The binder covers a patch near the C-terminus of the molybdopterin synthase sulfur carrier subunit from Chitinophagaceae. The patch consists of hydrophobic strand residues, flanked by a loop with charged side chains and a proline-containing tail.

Target sequence: MQSFFRVKGQMMETTILFFGQLTDITGKSSIVFDTTGIQDTDQLKEKLYETYPALRNSKYIIAIDKELIAQAGKIKPGATIAFLPPFSGG

Starting nanobody (VHH): QVQLQESGGGLVQAGGSLRLSCAASERLSSIAAMGWFRQGPGKEREFAAAIALKLDIRYYADSVKGRFTISRDNDKNTVYLQMNSLKPDDTAVYYCAAGLKLRSWLLDRESEYDYWGQGTQVTVSS

Numbering is sequential along each chain, not an antibody scheme. All structures and rankings here come from predictions, and no affinity is measured.

At the start, the binder's CDR2 lies along target K66 to L68 and reaches F19 and L84, while CDR3 meets L68 and the stretch from L84 to S88. Each mutant is built on and compared with the template, meaning the best design so far. Substitutions are always in the binder.

## Mutant 1: Y59E+L107K

With Y59E+L107K, computed binding goes down. Y59 in CDR2 and L107 in CDR3 both rest against target L68, and the mutant cannot be placed reliably. Charges probably make poor neighbors for that leucine, though either substitution could be responsible.

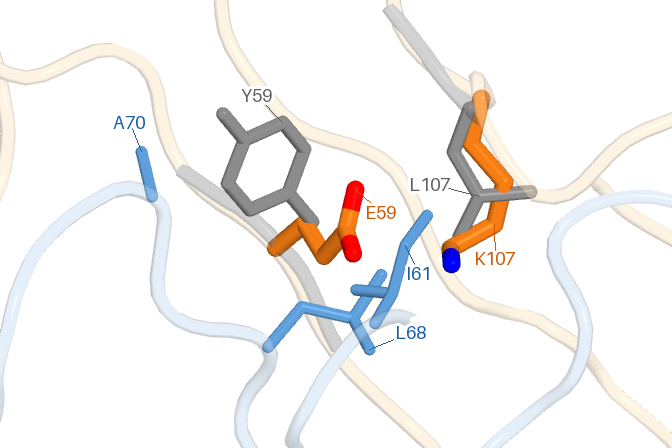
Y59E+L107K overlaid on the template's pose near target I61, L68 and A70, with old side chains gray, new ones orange and target residues blue. Dashes in these pictures mark polar contacts in a single prediction; a bond that most other predictions lack is treated as absent in the text.

## Mutant 2: L102S+L107W

L102S+L107W ranks worse. In CDR3, L102 only grazes target S88, while L107 lies against target L68. The mutant's binding mode is uncertain. Tryptophan keeps position 107 hydrophobic but may be too bulky, and the serine's effect cannot be separated out.

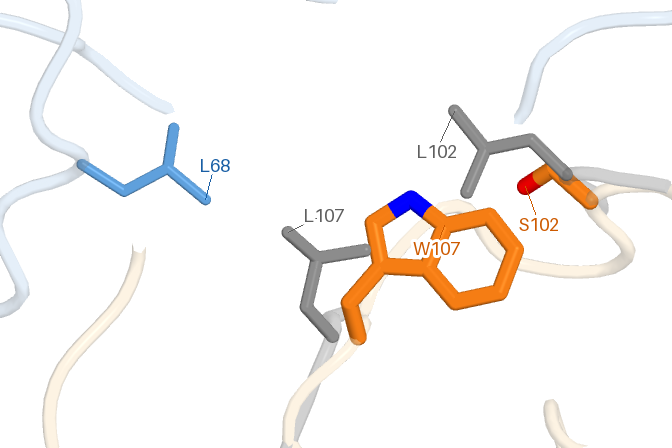
L102S+L107W superimposed on the template's pose beside target L68.

## Mutant 3: R58Q

R58Q is predicted to be deleterious. R58 in CDR2 makes backbone-to-backbone hydrogen bonds with target K66 and L68. Glutamine could make the same bonds, so these contacts do not explain why the model no longer settles on a pose.

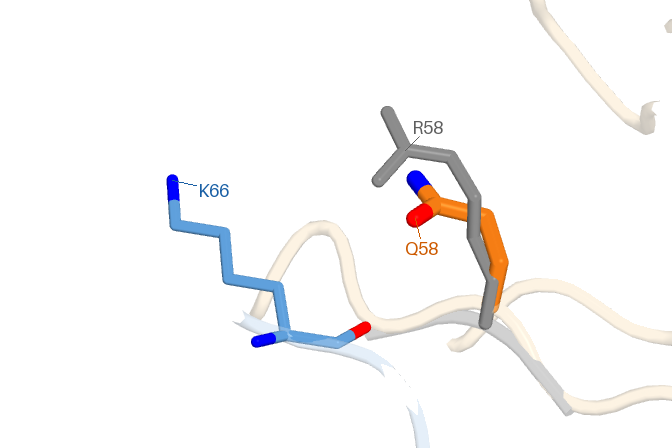
R58Q laid onto the template's pose next to target K66.

## Mutant 4: W105L

W105L is predicted to destabilize the complex. W105 in CDR3 sits against target L84, hydrogen-bonds to the backbone of P85 and pairs its own backbone with that of P86. No dependable pose emerges with leucine, which likely suffers from lacking the indole's broad face and NH donor.

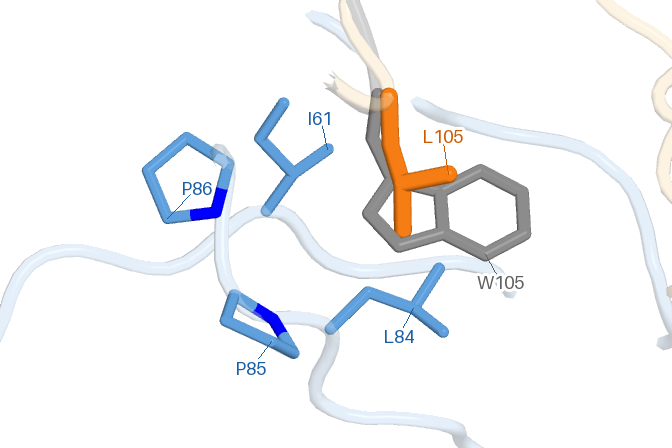
W105L in the template's pose, with target I61, L84, P85 and P86.

## Mutant 5: I57N

I57N is computed to be unfavorable. I57 in CDR2 nestles among target K66, L68 and L84, and the mutant's placement is unresolved. A polar amide is presumably a poor match for two leucines and the aliphatic part of a lysine.

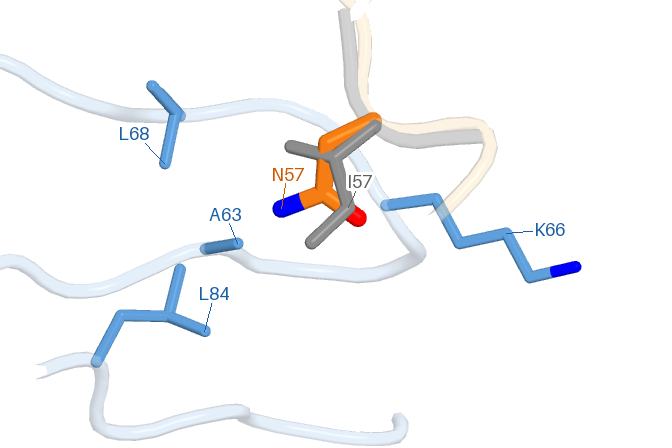
I57N overlaid on the template's pose among target A63, K66, L68 and L84.

## Mutant 6: L106N+L107A

For L106N+L107A, the ranking is worse. These CDR3 leucines respectively brush target I61 and lean on target L68. The mutant has no well-defined pose, perhaps because both substitutions remove nonpolar surface.

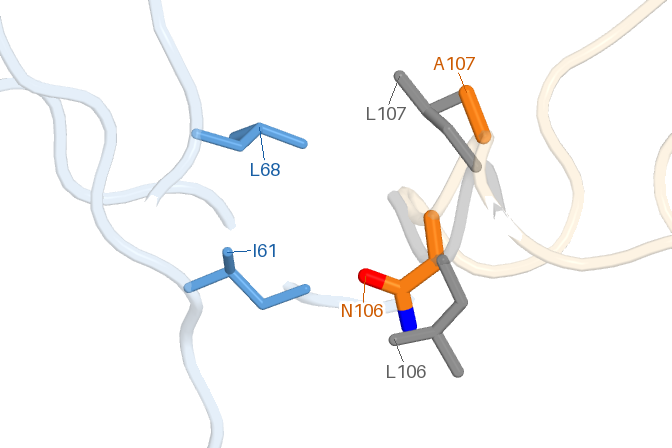
L106N+L107A superimposed on the template's pose near target I61 and L68.

## Mutant 7: L106F

L106F lowers computed binding. L106 has only a glancing contact with target I61, and phenylalanine yields no trustworthy pose. So light a contact explains little, though leucine may help shape CDR3 in a way that neither phenylalanine nor asparagine does.

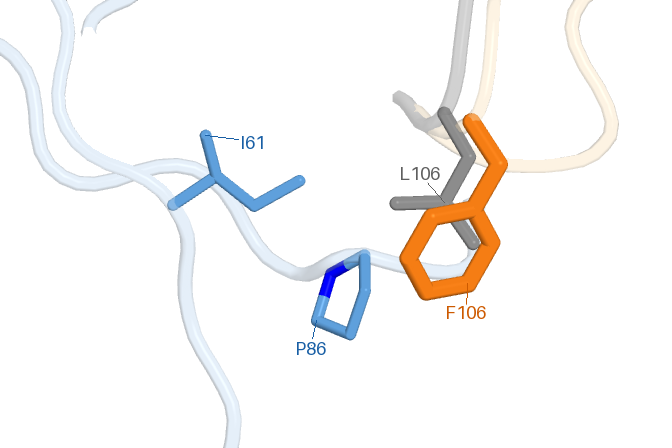
L106F laid onto the template's pose beside target I61 and P86.

## Mutant 8: L107D

L107D is predicted to be deleterious. It puts a carboxylate where leucine meets target L68, and the docking becomes uncertain. Here the effect belongs to position 107 alone, and it plausibly reflects lost hydrophobic contact plus the cost of burying a charge.

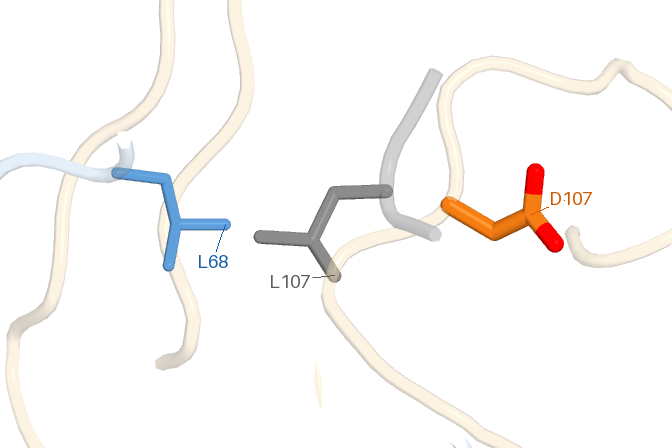
L107D in the template's pose, next to target L68.

## Mutant 9: D56E+R103K

D56E+R103K ranks below the template. D56 in CDR2 just reaches target K66, and R103 in CDR3 shares a backbone hydrogen bond with target S88. Both substitutions preserve charge, yet the pose becomes unreliable, for no reason evident from the contacts.

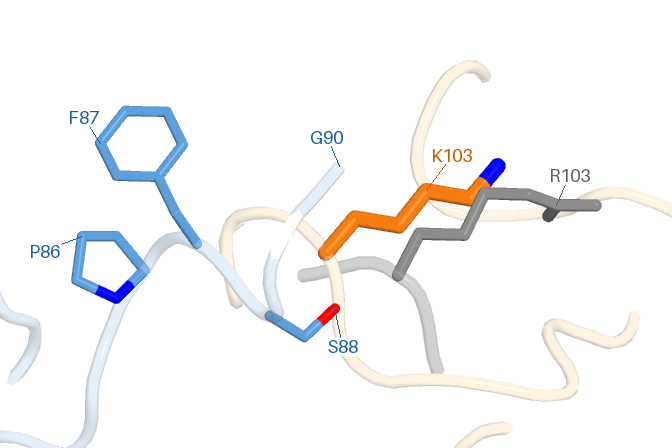
Close-up of R103K with target P86, F87, S88 and G90.

## Mutant 10: S30D

S30D is predicted to stabilize the complex and becomes the template. Neither serine nor aspartate at this CDR1 position touches the target consistently, but the interface changes elsewhere. Binder D56 gains a salt bridge to target K66, and binder L102 and W105 both settle against target F87. Meanwhile, the backbone hydrogen bonds from binder R103 to target S88 and binder W105 to target P86 disappear.

The effect seems indirect. The loops may shift so that charge pairing and contact with the aromatic ring outweigh the lost bonds.

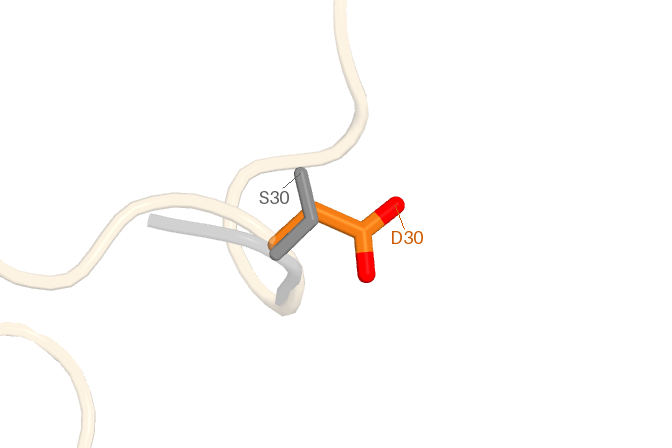
Close-up of S30D, with no target residue near enough to draw.

## Mutant 11: A32G+K54E

With A32G+K54E, computed binding goes up, and both substitutions are carried forward. Neither position, 32 in CDR1 or 54 in CDR2, has a stable target contact before or after. Glycine adds backbone freedom and glutamate reverses a charge, but the contacts do not show which matters.

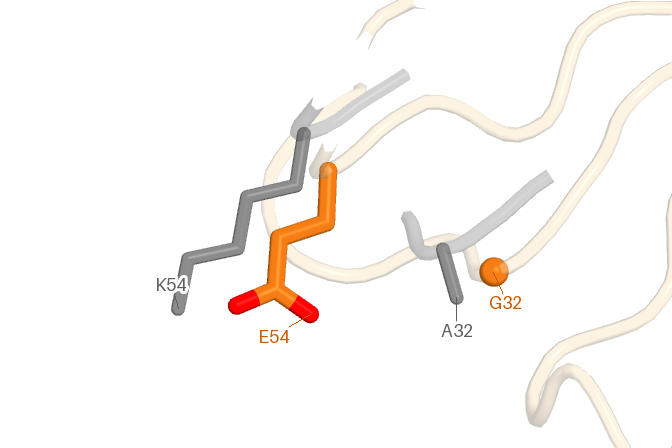
Close-up of A32G+K54E, with no target residue within drawing range.

## Mutant 12: I57Y

I57Y ranks far worse. In the current template, I57 touches target A63 as well as K66, L68 and L84. Tyrosine leaves the binder without a credible pose, probably because its ring is too large for this recess. Together with I57N, this suggests that both size and polarity matter here.

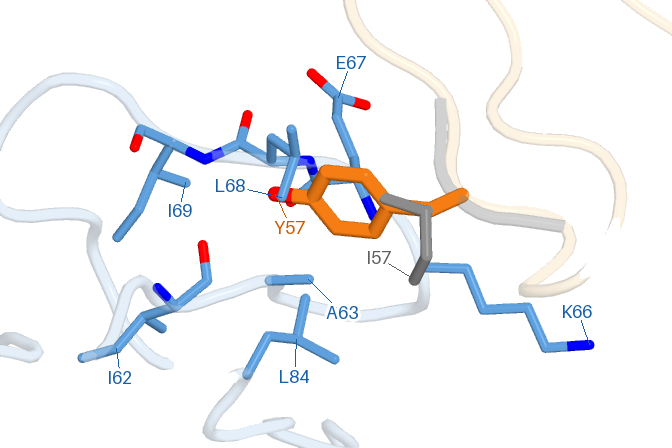
I57Y overlaid on the template's pose among target I62, A63, K66, E67, L68, I69 and L84.

## Mutant 13: A33L+G99A

A33L+G99A is computed to be favorable, so both join the template. Position 33 in CDR1 and position 99 in CDR3 make no lasting contact with the target in either form. The larger side chains might brace the loops from within, but that is a guess, and neither is tested alone.

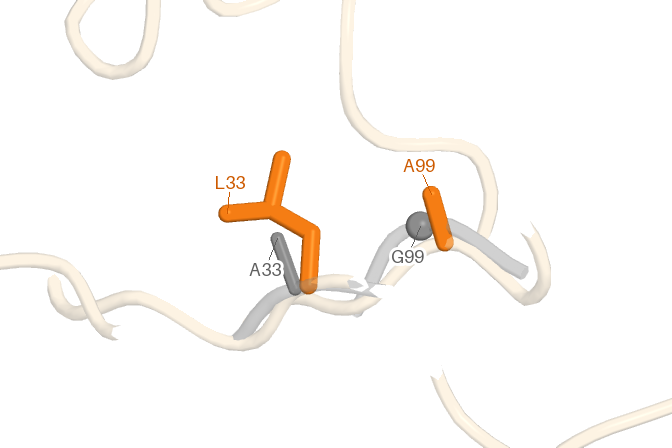
Close-up of A33L+G99A, with no target residue close enough to show.

## Mutant 14: I57W+L107I

I57W+L107I is predicted to be strongly deleterious. I57 fills the space between target A63, K66, L68 and L84, while L107 also touches L68. The mutant cannot be positioned with confidence. Given the tyrosine result, crowding at 57 is a likely cause, although the altered branching at 107 could contribute.

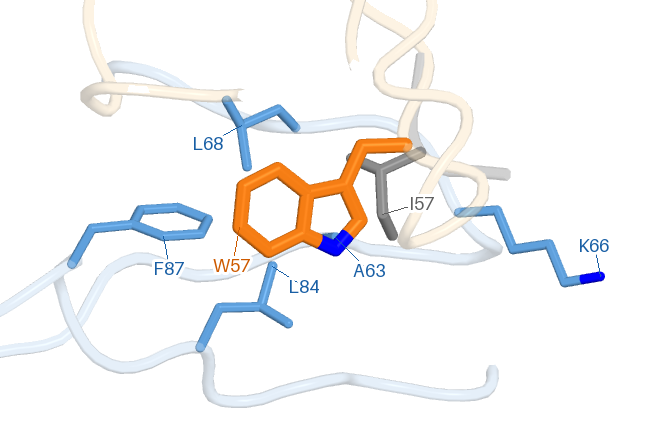
I57W superimposed on the template's pose with target A63, K66, L68, L84 and F87.

## Mutant 15: Y59W

After Y59W, computed binding drops sharply. Tyrosine contacts only target L68, whereas tryptophan reaches L68, I69 and A70. However, binder I57 loses its contacts with target A63 and L84. The larger ring may lever CDR2 out of position, gaining surface at the rim at the expense of the center.

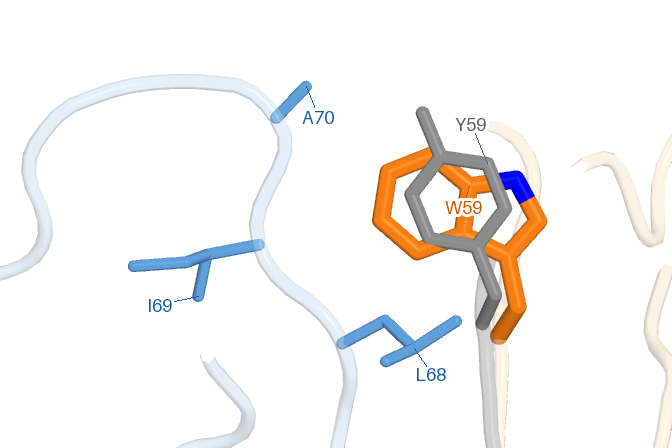
Close-up of Y59W with target L68, I69 and A70.

## Mutant 16: R103F+S104G

R103F+S104G is computed to be highly unfavorable. Both CDR3 residues only skim target F87 in the template. Their replacements do little more, with G104 also grazing target P86. Elsewhere, binder W105 loses target F87 and binder I57 loses target A63. The pair may disturb the loop that presents W105, though the two effects cannot be told apart.

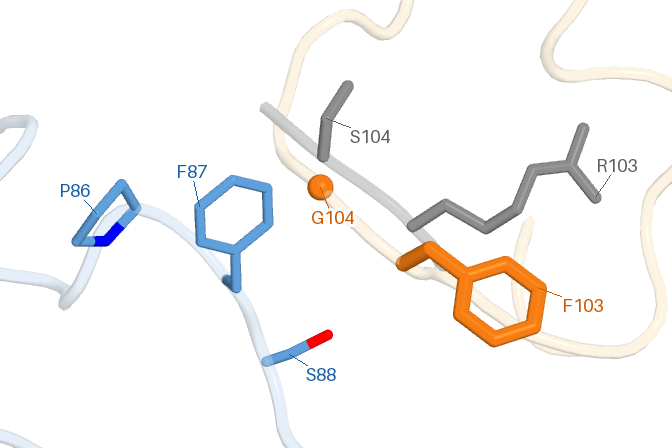
Close-up of R103F+S104G with target P86, F87 and S88.

## The resulting design

The best design overall is mutant 13, which carries S30D+A32G+A33L+K54E+G99A. It ranks far better than the start, and its interface is predicted with confidence.

Final sequence: QVQLQESGGGLVQAGGSLRLSCAASERLSDIGLMGWFRQGPGKEREFAAAIALELDIRYYADSVKGRFTISRDNDKNTVYLQMNSLKPDDTAVYYCAAALKLRSWLLDRESEYDYWGQGTQVTVSS

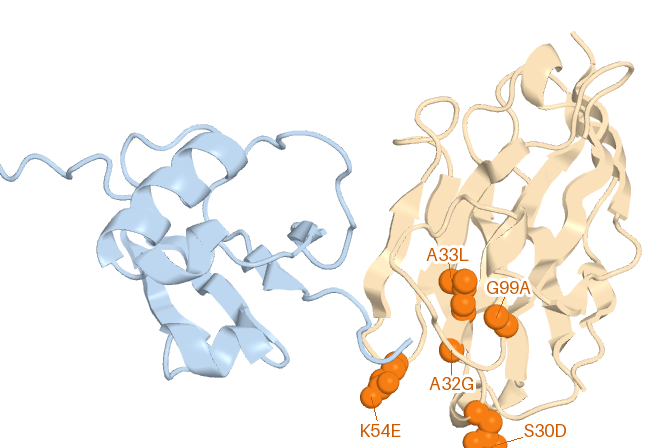
The whole final complex, with the target pale blue, the binder pale orange and side chains that differ from the start as orange spheres.

## What this target wants

The predictions favor hydrophobic side chains of closely matched size around target L68 and L84. On the binder, that means a compact isoleucine at 57, tyrosine at 59 and leucine at 107, all touching L68. Tryptophan at 105 spans target I61, L68, L84 and F87 and hydrogen-bonds to the P85 backbone.

Around this core, binder L55 covers target F19, L102 meets F87, and framework Y60 rests against E67. Binder D56 supplies the negative charge for target K66, while the backbone of binder R58 pairs with K66 and L68.

The models disfavor polar or aromatic residues at 57, a larger ring at 59, leucine at 105 and a negative charge at 107. R58 and L106 also seem best left alone, as does the R103 and S104 pair. Every predicted gain comes from positions without steady target contact, so the favored approach is to preserve the contacting side chains and vary the loop residues around them.